The starting design was a 125-residue nanobody (VHH) that sat with all three of its CDR loops against a patch of strands and loops on the bacterial large ribosomal subunit protein bL27.

Target sequence: MAHVKAGGSRASQHSQRAGKRLGVKIYGGEKVKNGMIIVRQRGAQFHAGIGTEVGKDFTLYSTADGIVNFKVKKGTQIIEVLPAVSNS

Starting binder sequence: DVQLVESGGGSVQAGGSLRLSCAASGKTSDIFTMGWFRQAPGKEREGVAAGWRFLGTTYYADSVKGRFTVSLDNAENTVYLQMNSLKPEDTALYYCAAATNIYRGVGSPENYVYWGQGTQVTVSS

A model of the two together, with the target as the first chain:
Amino acid sequence: MAHVKAGGSRASQHSQRAGKRLGVKIYGGEKVKNGMIIVRQRGAQFHAGIGTEVGKDFTLYSTADGIVNFKVKKGTQIIEVLPAVSNS
Amino acid sequence: DVQLVESGGGSVQAGGSLRLSCAASGKTSDIFTMGWFRQAPGKEREGVAAGWRFLGTTYYADSVKGRFTVSLDNAENTVYLQMNSLKPEDTALYYCAAATNIYRGVGSPENYVYWGQGTQVTVSS
């Protein structure tokens, strides 16, 4: 009965949890892809705008590819994702 | 429009402290970030510290970390810079600035839309 052998566990040593800290992860003017987290927050300090959504834990993430923009609309702090122009 | 007025500059001996204030007036509802920049003669304007108005998050240049503290009073539309343990190399014209977006760290001067006229800080050895 062998529970552990040498040389078999290196891959699991590199599995780490990252990004658990609250705060803005992607800032204004920066590129983002669909599904990327923009803000981790405890409450709805930032609200969803065009191209973003807020999950159950108030994490705000992108639903589109584009450029992150922060703005205030009617007293509300909003994060939106503006389309990136790929034609040149 | 938005106007920024700095105060609190002056001369102090090395190791001393000063507190800068910057009051914003006008249409301030779209300002996310207020910050401090400084410029010594013959040098480029550099970021010192910045804060977000709504979340209280603050950022500092490496050269001032642990010595300077930025704080914001959103009710008075005022940002402060508490400068402790001042060094001769902190001598510069200090500018208040405001931005309508949130940028990584203090950001670059071109990211800020509104600027004050500056207040002189002189640190003598």

The structures, and every judgement of whether binding rose, fell or held, were computed rather than measured. Residues are numbered sequentially along each chain, not by an antibody scheme.

In the binder's CDR1, Phe32 lay against target Phe46, Phe70, Lys71, Val72 and Gln77. In CDR2, Trp52 met target Val24 and Tyr27, Phe54 met target Val72 and Gln77, Leu55 met target Gln45 and Phe46, and Tyr59 hydrogen-bonded to target Tyr27. CDR3 set Ile102 among the target's aromatic rings, with Asn101 and Arg104 making polar contacts on either side. Each variant was made from, and compared with, the best design so far, called the baseline.

The first variant was Tyr59→Asp/Ile102→Leu. Tyr59 had supplied its hydrogen bond to target Tyr27, while Ile102 had touched target Tyr27, Phe46 and Phe70 and bonded backbone to backbone with target Gly28. Predicted binding improved greatly, and this became the baseline. Asp59 made no lasting contact. Leu102 kept all but the Phe46 contact, and binder Asn101 now packed against target Asn69. The hydrogen bond from Tyr59 appeared dispensable, but this comparison could not divide the credit between the changes.

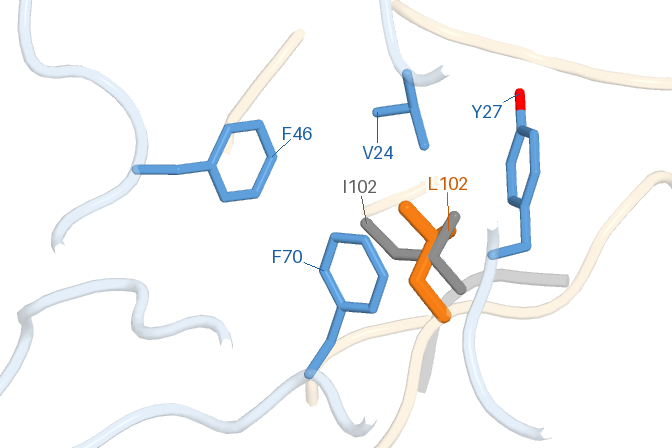
Ile102→Leu, with the old side chain in gray, the new one in orange, and target Val24, Tyr27, Phe46 and Phe70 in blue. Dashes in these pictures mark polar contacts in a single prediction; a bond that most other predictions lack is treated as absent in the text.

Tyr103→Asn/Arg104→Gln altered CDR3. Tyr103 had rested on target Gly28, while Arg104 had hydrogen-bonded to the backbone of target Lys25, lain against Tyr27 and formed a salt bridge with Glu30. According to the prediction, the pair made the binder far worse at holding the target. No reliable bound structure emerged. Losing an aromatic ring, a positive charge or both could have been responsible.

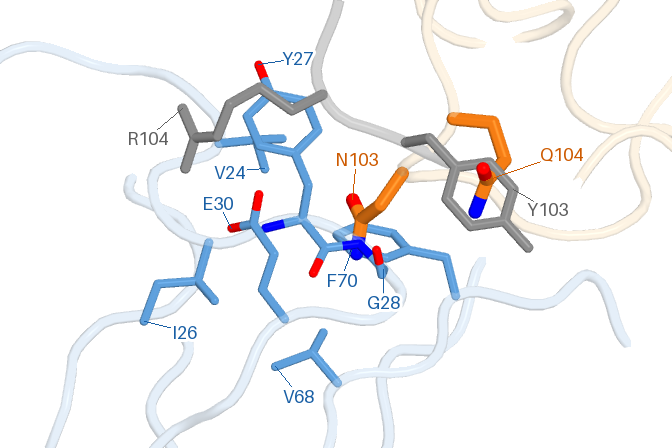
Tyr103→Asn/Arg104→Gln, laid onto the baseline's pose near target Tyr27, Gly28 and Glu30.

Phe32→Ala/Tyr103→Gln replaced the ring lying against target Phe46, Phe70, Lys71, Val72 and Gln77, along with the ring over target Gly28. Once these changes were introduced, the modelled binder became much weaker and could not be placed with confidence. Alanine's methyl group probably left much of the patch uncovered, although the glutamine may also have contributed.

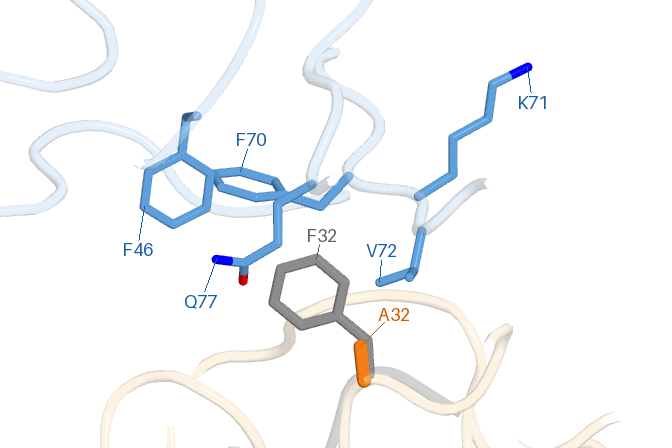
Phe32→Ala beside target Phe46, Phe70, Lys71, Val72 and Gln77.

Leu102→Ile restored the starting residue where leucine had touched target Tyr27 and Phe70. After this change, the binder was expected to bind far more loosely. Isoleucine regained target Phe46, but binder Asn101 lost its packing against target Asn69. Leucine therefore mattered in this background, perhaps because branching farther from the backbone let its neighbour settle better.

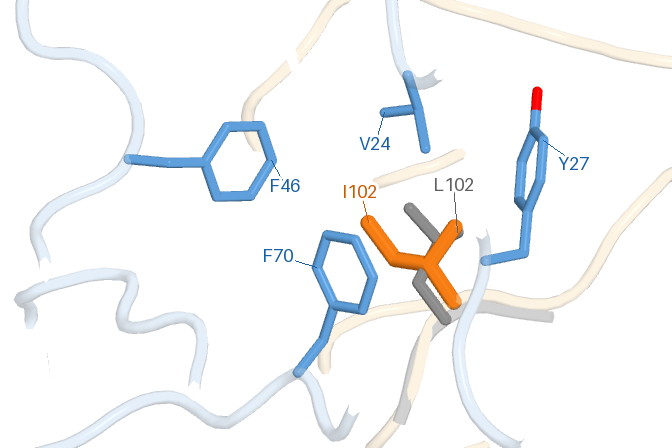
Leu102→Ile among target Val24, Tyr27, Phe46 and Phe70.

Asn101→Leu changed a CDR3 residue that had packed along a target strand, hydrogen-bonding to its Asn69 and to the backbone of its Phe70. The variant was classed as strongly affinity-lowering in the prediction, and its position on the target was uncertain. Leucine resembles asparagine in size but has no side-chain donor or acceptor, which suggested that the amide was important.

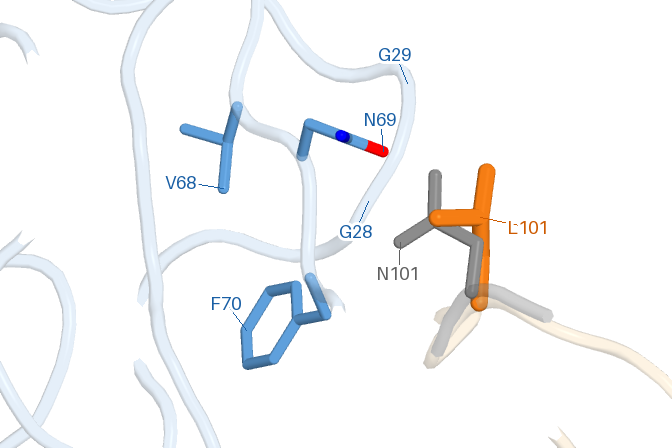
Asn101→Leu near target Val68, Asn69 and Phe70.

Leu102→Phe/Arg104→Gly involved the leucine against target Tyr27 and Phe70 and the arginine paired with target Glu30. Computed binding worsened sharply, leaving no dependable pose. Glycine could not form the salt bridge and may have loosened the loop, while phenylalanine may have crowded the target's rings.

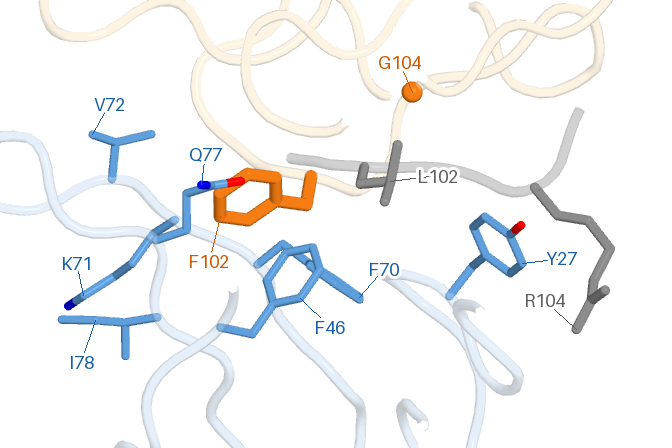
Leu102→Phe/Arg104→Gly, superimposed on the baseline's pose near target Tyr27, Phe46 and Phe70.

In Asp30→Ser/Leu55→Trp, both old residues were peripheral, with Asp30 grazing target Val72 and Leu55 by now only brushing target Gln45. The prediction made this binder worse at holding the target. Ser30 had no stable contact, and Trp55 spread over target Gln41, Gln45 and Phe46. Meanwhile, binder Phe32 lost target Gln77, and binder Asn101 stopped packing against target Asn69. The large ring may have gained its contacts by shifting the rest of the interface.

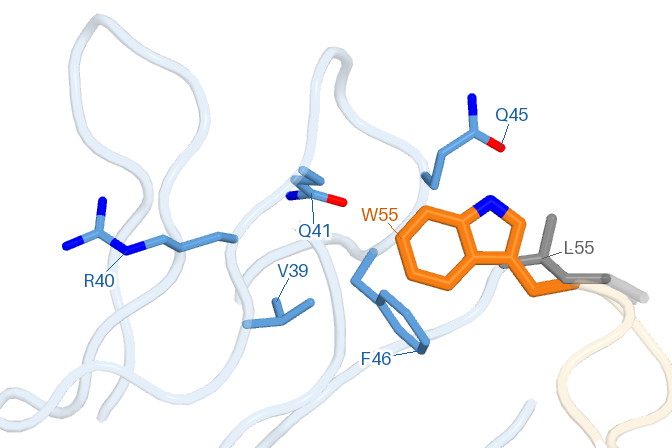
Leu55→Trp beside target Gln41, Gln45 and Phe46.

Asn101→Val/Val113→Leu exchanged the amide bonded to target Asn69 and Phe70, together with a CDR3 valine that had no persistent target contact. With both in place, the binder was predicted to be much weaker, and no trustworthy pose was found. As with leucine at 101, the missing hydrogen bonds were the likeliest cause, though the change at 113 was not tested alone.

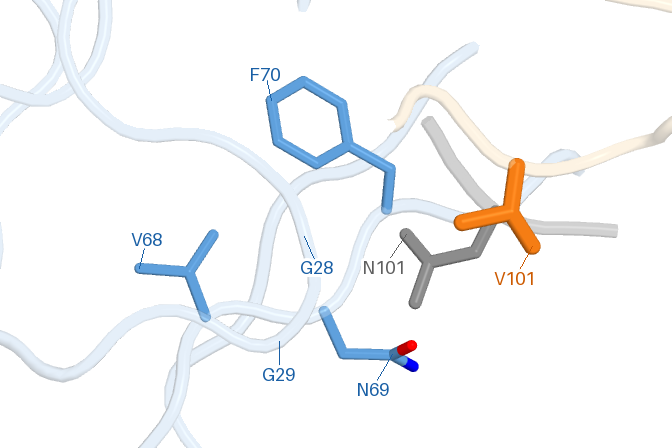
Asn101→Val near target Gly28, Asn69 and Phe70.

Arg104→Tyr changed only the residue that had engaged target Lys25, Tyr27 and Glu30. Afterwards the binder was expected to hold far more loosely, and its placement was unresolved. This isolated the value of the arginine. Tyrosine can pack and hydrogen-bond, but it probably could not stand in for a long, positively charged side chain beside a glutamate.

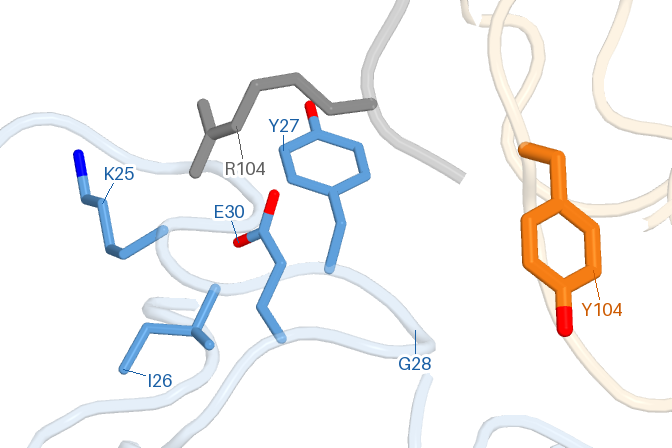
Arg104→Tyr, laid onto the baseline's pose beside target Lys25, Tyr27 and Glu30.

Phe32→Ala/Phe54→Asn replaced rings in CDR1 and CDR2 that had shared target Val72 and Gln77. The calculation marked the variant as strongly affinity-lowering and gave no convincing complex. Small or polar side chains presumably covered this partly nonpolar surface poorly, although neither change could be blamed individually.

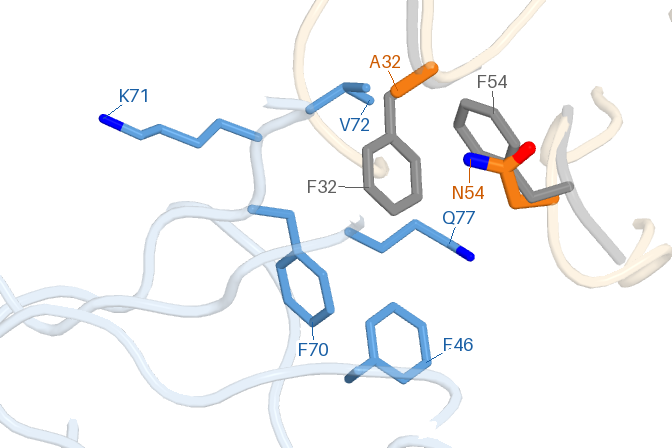
Phe32→Ala/Phe54→Asn, overlaid on the baseline's pose near target Phe70, Val72 and Gln77.

Phe32→Gln/Arg104→Met altered the ring next to target Phe46 and Phe70 and the charged partner of target Glu30. Predicted binding fell steeply, and the new contacts could not be assigned. Methionine kept much of arginine's length without its charge, and glutamine brought a polar group to a hydrophobic site. Either mismatch might have sufficed.

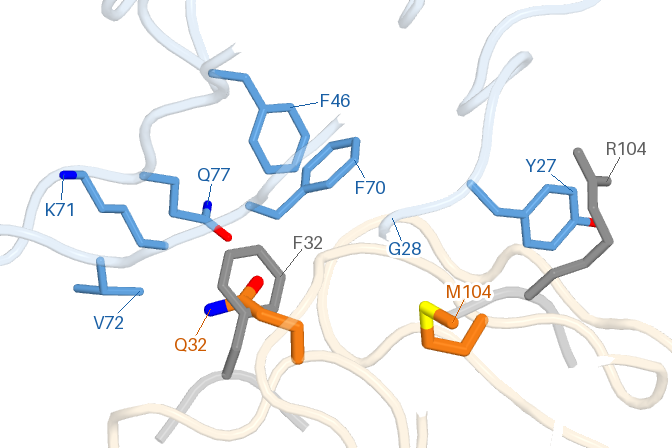
Phe32→Gln/Arg104→Met with target Tyr27, Phe46, Phe70 and Val72.

Tyr103→Arg changed just the residue lying over target Gly28. By the prediction, it left the binder far less able to hold the target, with no well-defined pose. Glycine leaves the backbone exposed, and a flat ring may have covered that surface better than a flexible, charged chain could.

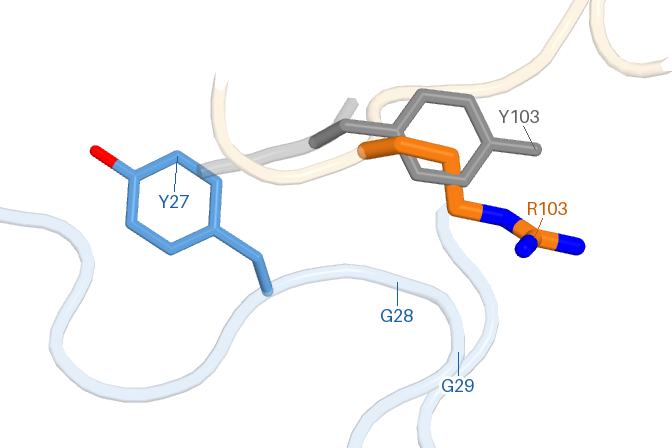
Tyr103→Arg beside target Tyr27, Gly28 and Gly29.

Phe32→Leu/Leu55→Gly shortened the side chain spanning target Phe46, Phe70, Lys71, Val72 and Gln77 and removed the one brushing target Gln45. Once the pair was introduced, the modelled binder became tighter, and both changes entered the baseline. Leu32 kept those contacts except Phe46, and Gly55 still grazed target Gln45. Binder Trp52 gained a hydrogen bond to target Gln77, while binder Phe54 lost target Val72. Reduced bulk may have let the loops resettle, but the separate contributions were unknown.

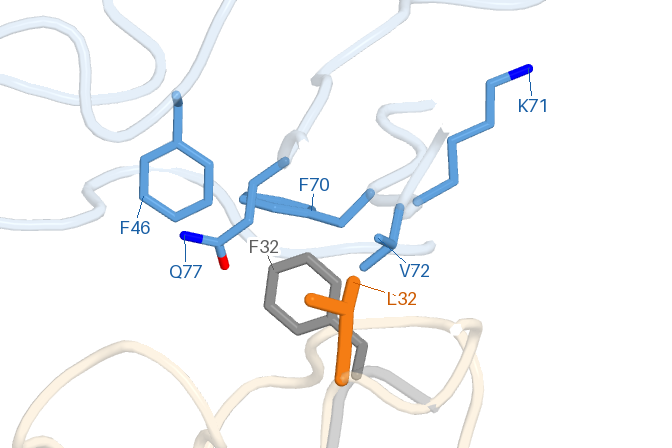
Phe32→Leu with target Phe46, Phe70, Lys71, Val72 and Gln77.

Trp52→Tyr/Leu102→Ile came next. In this baseline, Trp52 had touched target Val24, Gln45, Phe46 and Gln77, and Leu102 had touched target Tyr27 and Phe70. After the changes, the binder was expected to bind more loosely. Ile102 added target Phe46, but Tyr52 kept no steady hold on the target, suggesting that its smaller ring could not span the surface tryptophan had covered.

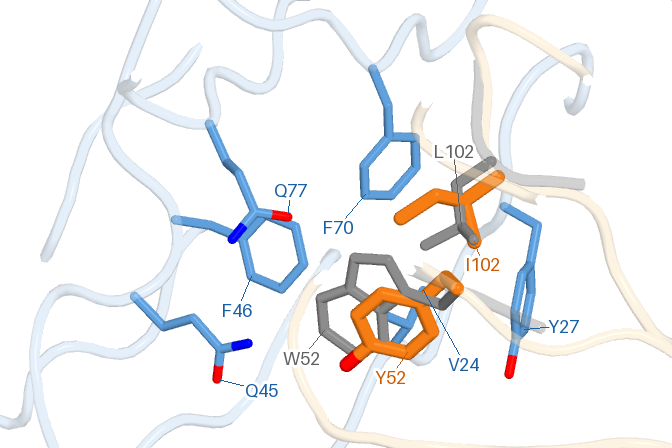
Trp52→Tyr/Leu102→Ile among target Val24, Tyr27, Phe46, Phe70 and Gln77.

Leu32→Met/Arg104→Tyr replaced the leucine against target Phe70, Lys71, Val72 and Gln77 and the arginine bridging to target Glu30. The variant was predicted to be strongly affinity-lowering, and its bound arrangement was uncertain. Tyrosine at 104 had already been costly alone, so little could be inferred about methionine at 32.

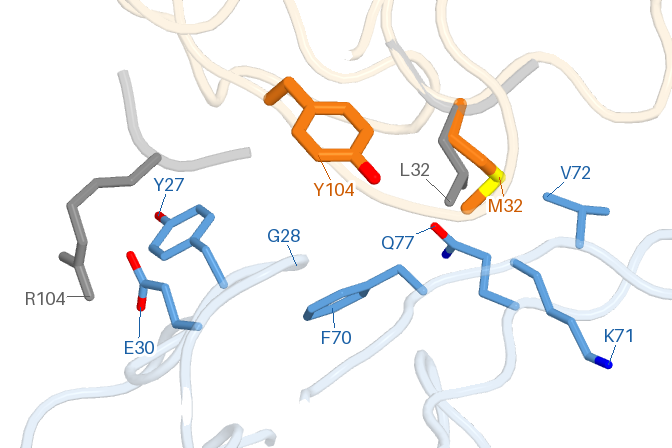
Leu32→Met/Arg104→Tyr, laid onto the baseline's pose near target Tyr27, Glu30, Phe70 and Val72.

Trp52→Ile/Asn101→His changed the ring hydrogen-bonded to target Gln77 and the amide bonded to target Asn69 and Phe70. Computed binding worsened greatly, with no secure placement. Isoleucine probably lacked tryptophan's reach, and histidine, though polar, may not have matched asparagine's geometry.

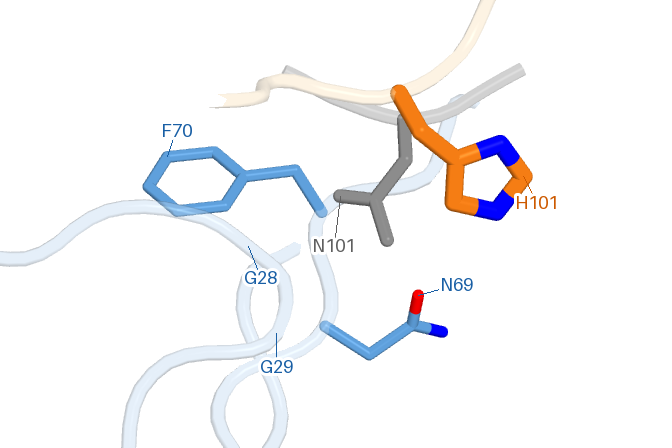
Asn101→His near target Gly28, Gly29, Asn69 and Phe70.

Leu102→Ile was then made alone in the baseline carrying Leu32 and Gly55, where Leu102 still lay against target Tyr27 and Phe70. According to the prediction, it made the binder better at holding the target, and it was carried forward. Ile102 added target Phe46 and kept the backbone bond to target Gly28, although binder Trp52 lost its hydrogen bond to target Gln77.

The same change had been very unfavorable alongside Phe32 and Leu55. One possible reason was that Phe32 had already covered target Phe46, whereas Leu32 left it available to isoleucine. The result also pointed to Trp52→Tyr as the harmful half of its earlier pairing.

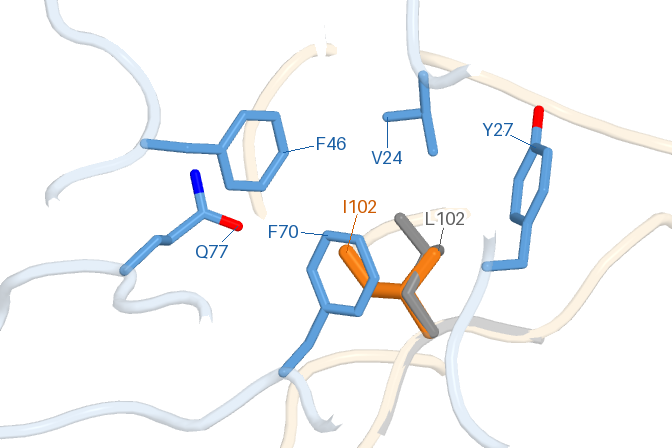
Leu102→Ile with target Val24, Tyr27, Phe46, Phe70 and Gln77.

Ser29→Thr/Asp30→Ser altered CDR1 residues that had only skimmed target Val72. With these changes, the modelled binder became neither appreciably tighter nor weaker, and the baseline was retained. Both new residues touched target Val72 just as lightly, consistent with a tolerant edge of the interface.

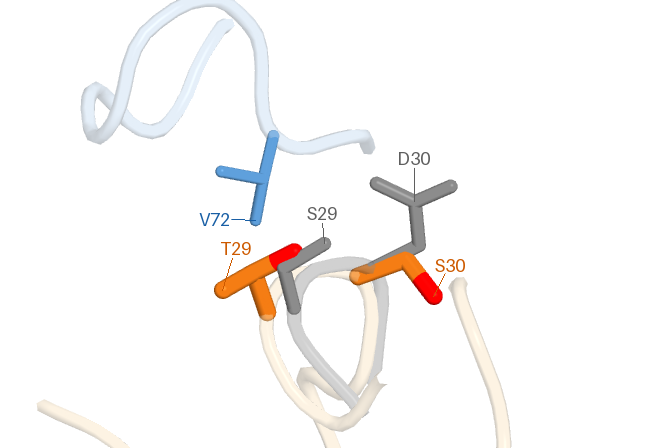
Ser29→Thr/Asp30→Ser beside target Val72.

Leu32→Phe/Phe54→Trp enlarged the residue against target Phe70, Lys71, Val72 and Gln77 and the ring resting on target Gln77. After these changes, the binder was expected to bind much more loosely. Both positions kept their partners, but binder Trp52 lost target Phe46. Crowding was possible, though the contacts did not fully explain so large a drop.

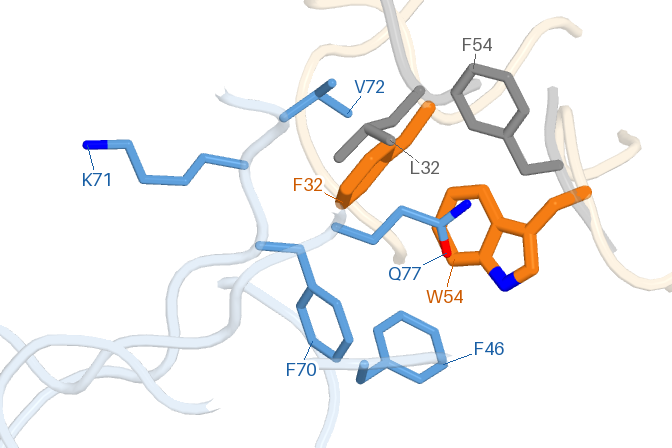
Leu32→Phe/Phe54→Trp near target Phe46, Phe70, Val72 and Gln77.

The best design overall was the baseline carrying Phe32→Leu/Leu55→Gly/Tyr59→Asp, with position 102 returned to isoleucine. Its predicted binding was far better than that of the starting design, and its interface was modelled with confidence.

Final binder sequence: DVQLVESGGGSVQAGGSLRLSCAASGKTSDILTMGWFRQAPGKEREGVAAGWRFGGTTDYADSVKGRFTVSLDNAENTVYLQMNSLKPEDTALYYCAAATNIYRGVGSPENYVYWGQGTQVTVSS

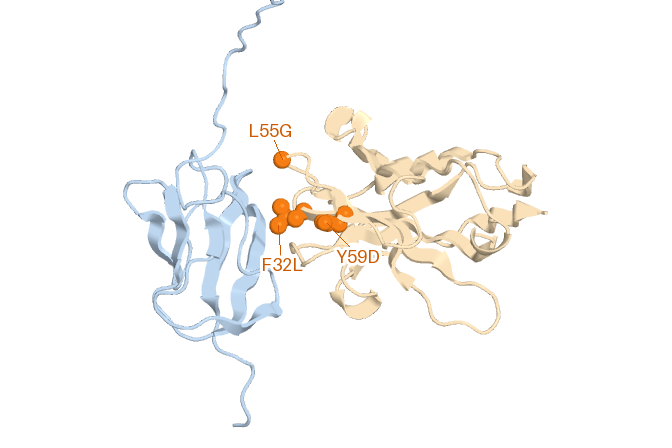
The final complex, with the target in pale blue, the binder in pale orange and Phe32→Leu/Leu55→Gly/Tyr59→Asp marked by orange spheres.

Against this target, the predictions favored a binder anchored by CDR3 positions 101 to 104. That meant asparagine at 101 to hydrogen-bond with target Asn69 and the Phe70 backbone, tyrosine at 103 to cover target Gly28, and arginine at 104 to reach target Lys25, Tyr27 and Glu30. Position 102 called for a branched aliphatic side chain against the target's rings, with leucine preferred alongside Phe32 and Leu55, and isoleucine alongside Leu32 and Gly55.

Outside CDR3, they favored leucine at 32 paired with glycine at 55, tryptophan at 52 against target Val24 and Phe46, and phenylalanine at 54 against target Gln77. Binder positions 29 and 30 tolerated small polar replacements, and position 59 did not need to touch the target. The things to avoid were losing the amide at 101, the ring at 103 or the charge at 104, and shrinking Trp52. On the evidence of paired changes only, the predictions also disfavored a tiny or polar residue at 32 and extra bulk around 32, 54 and 55.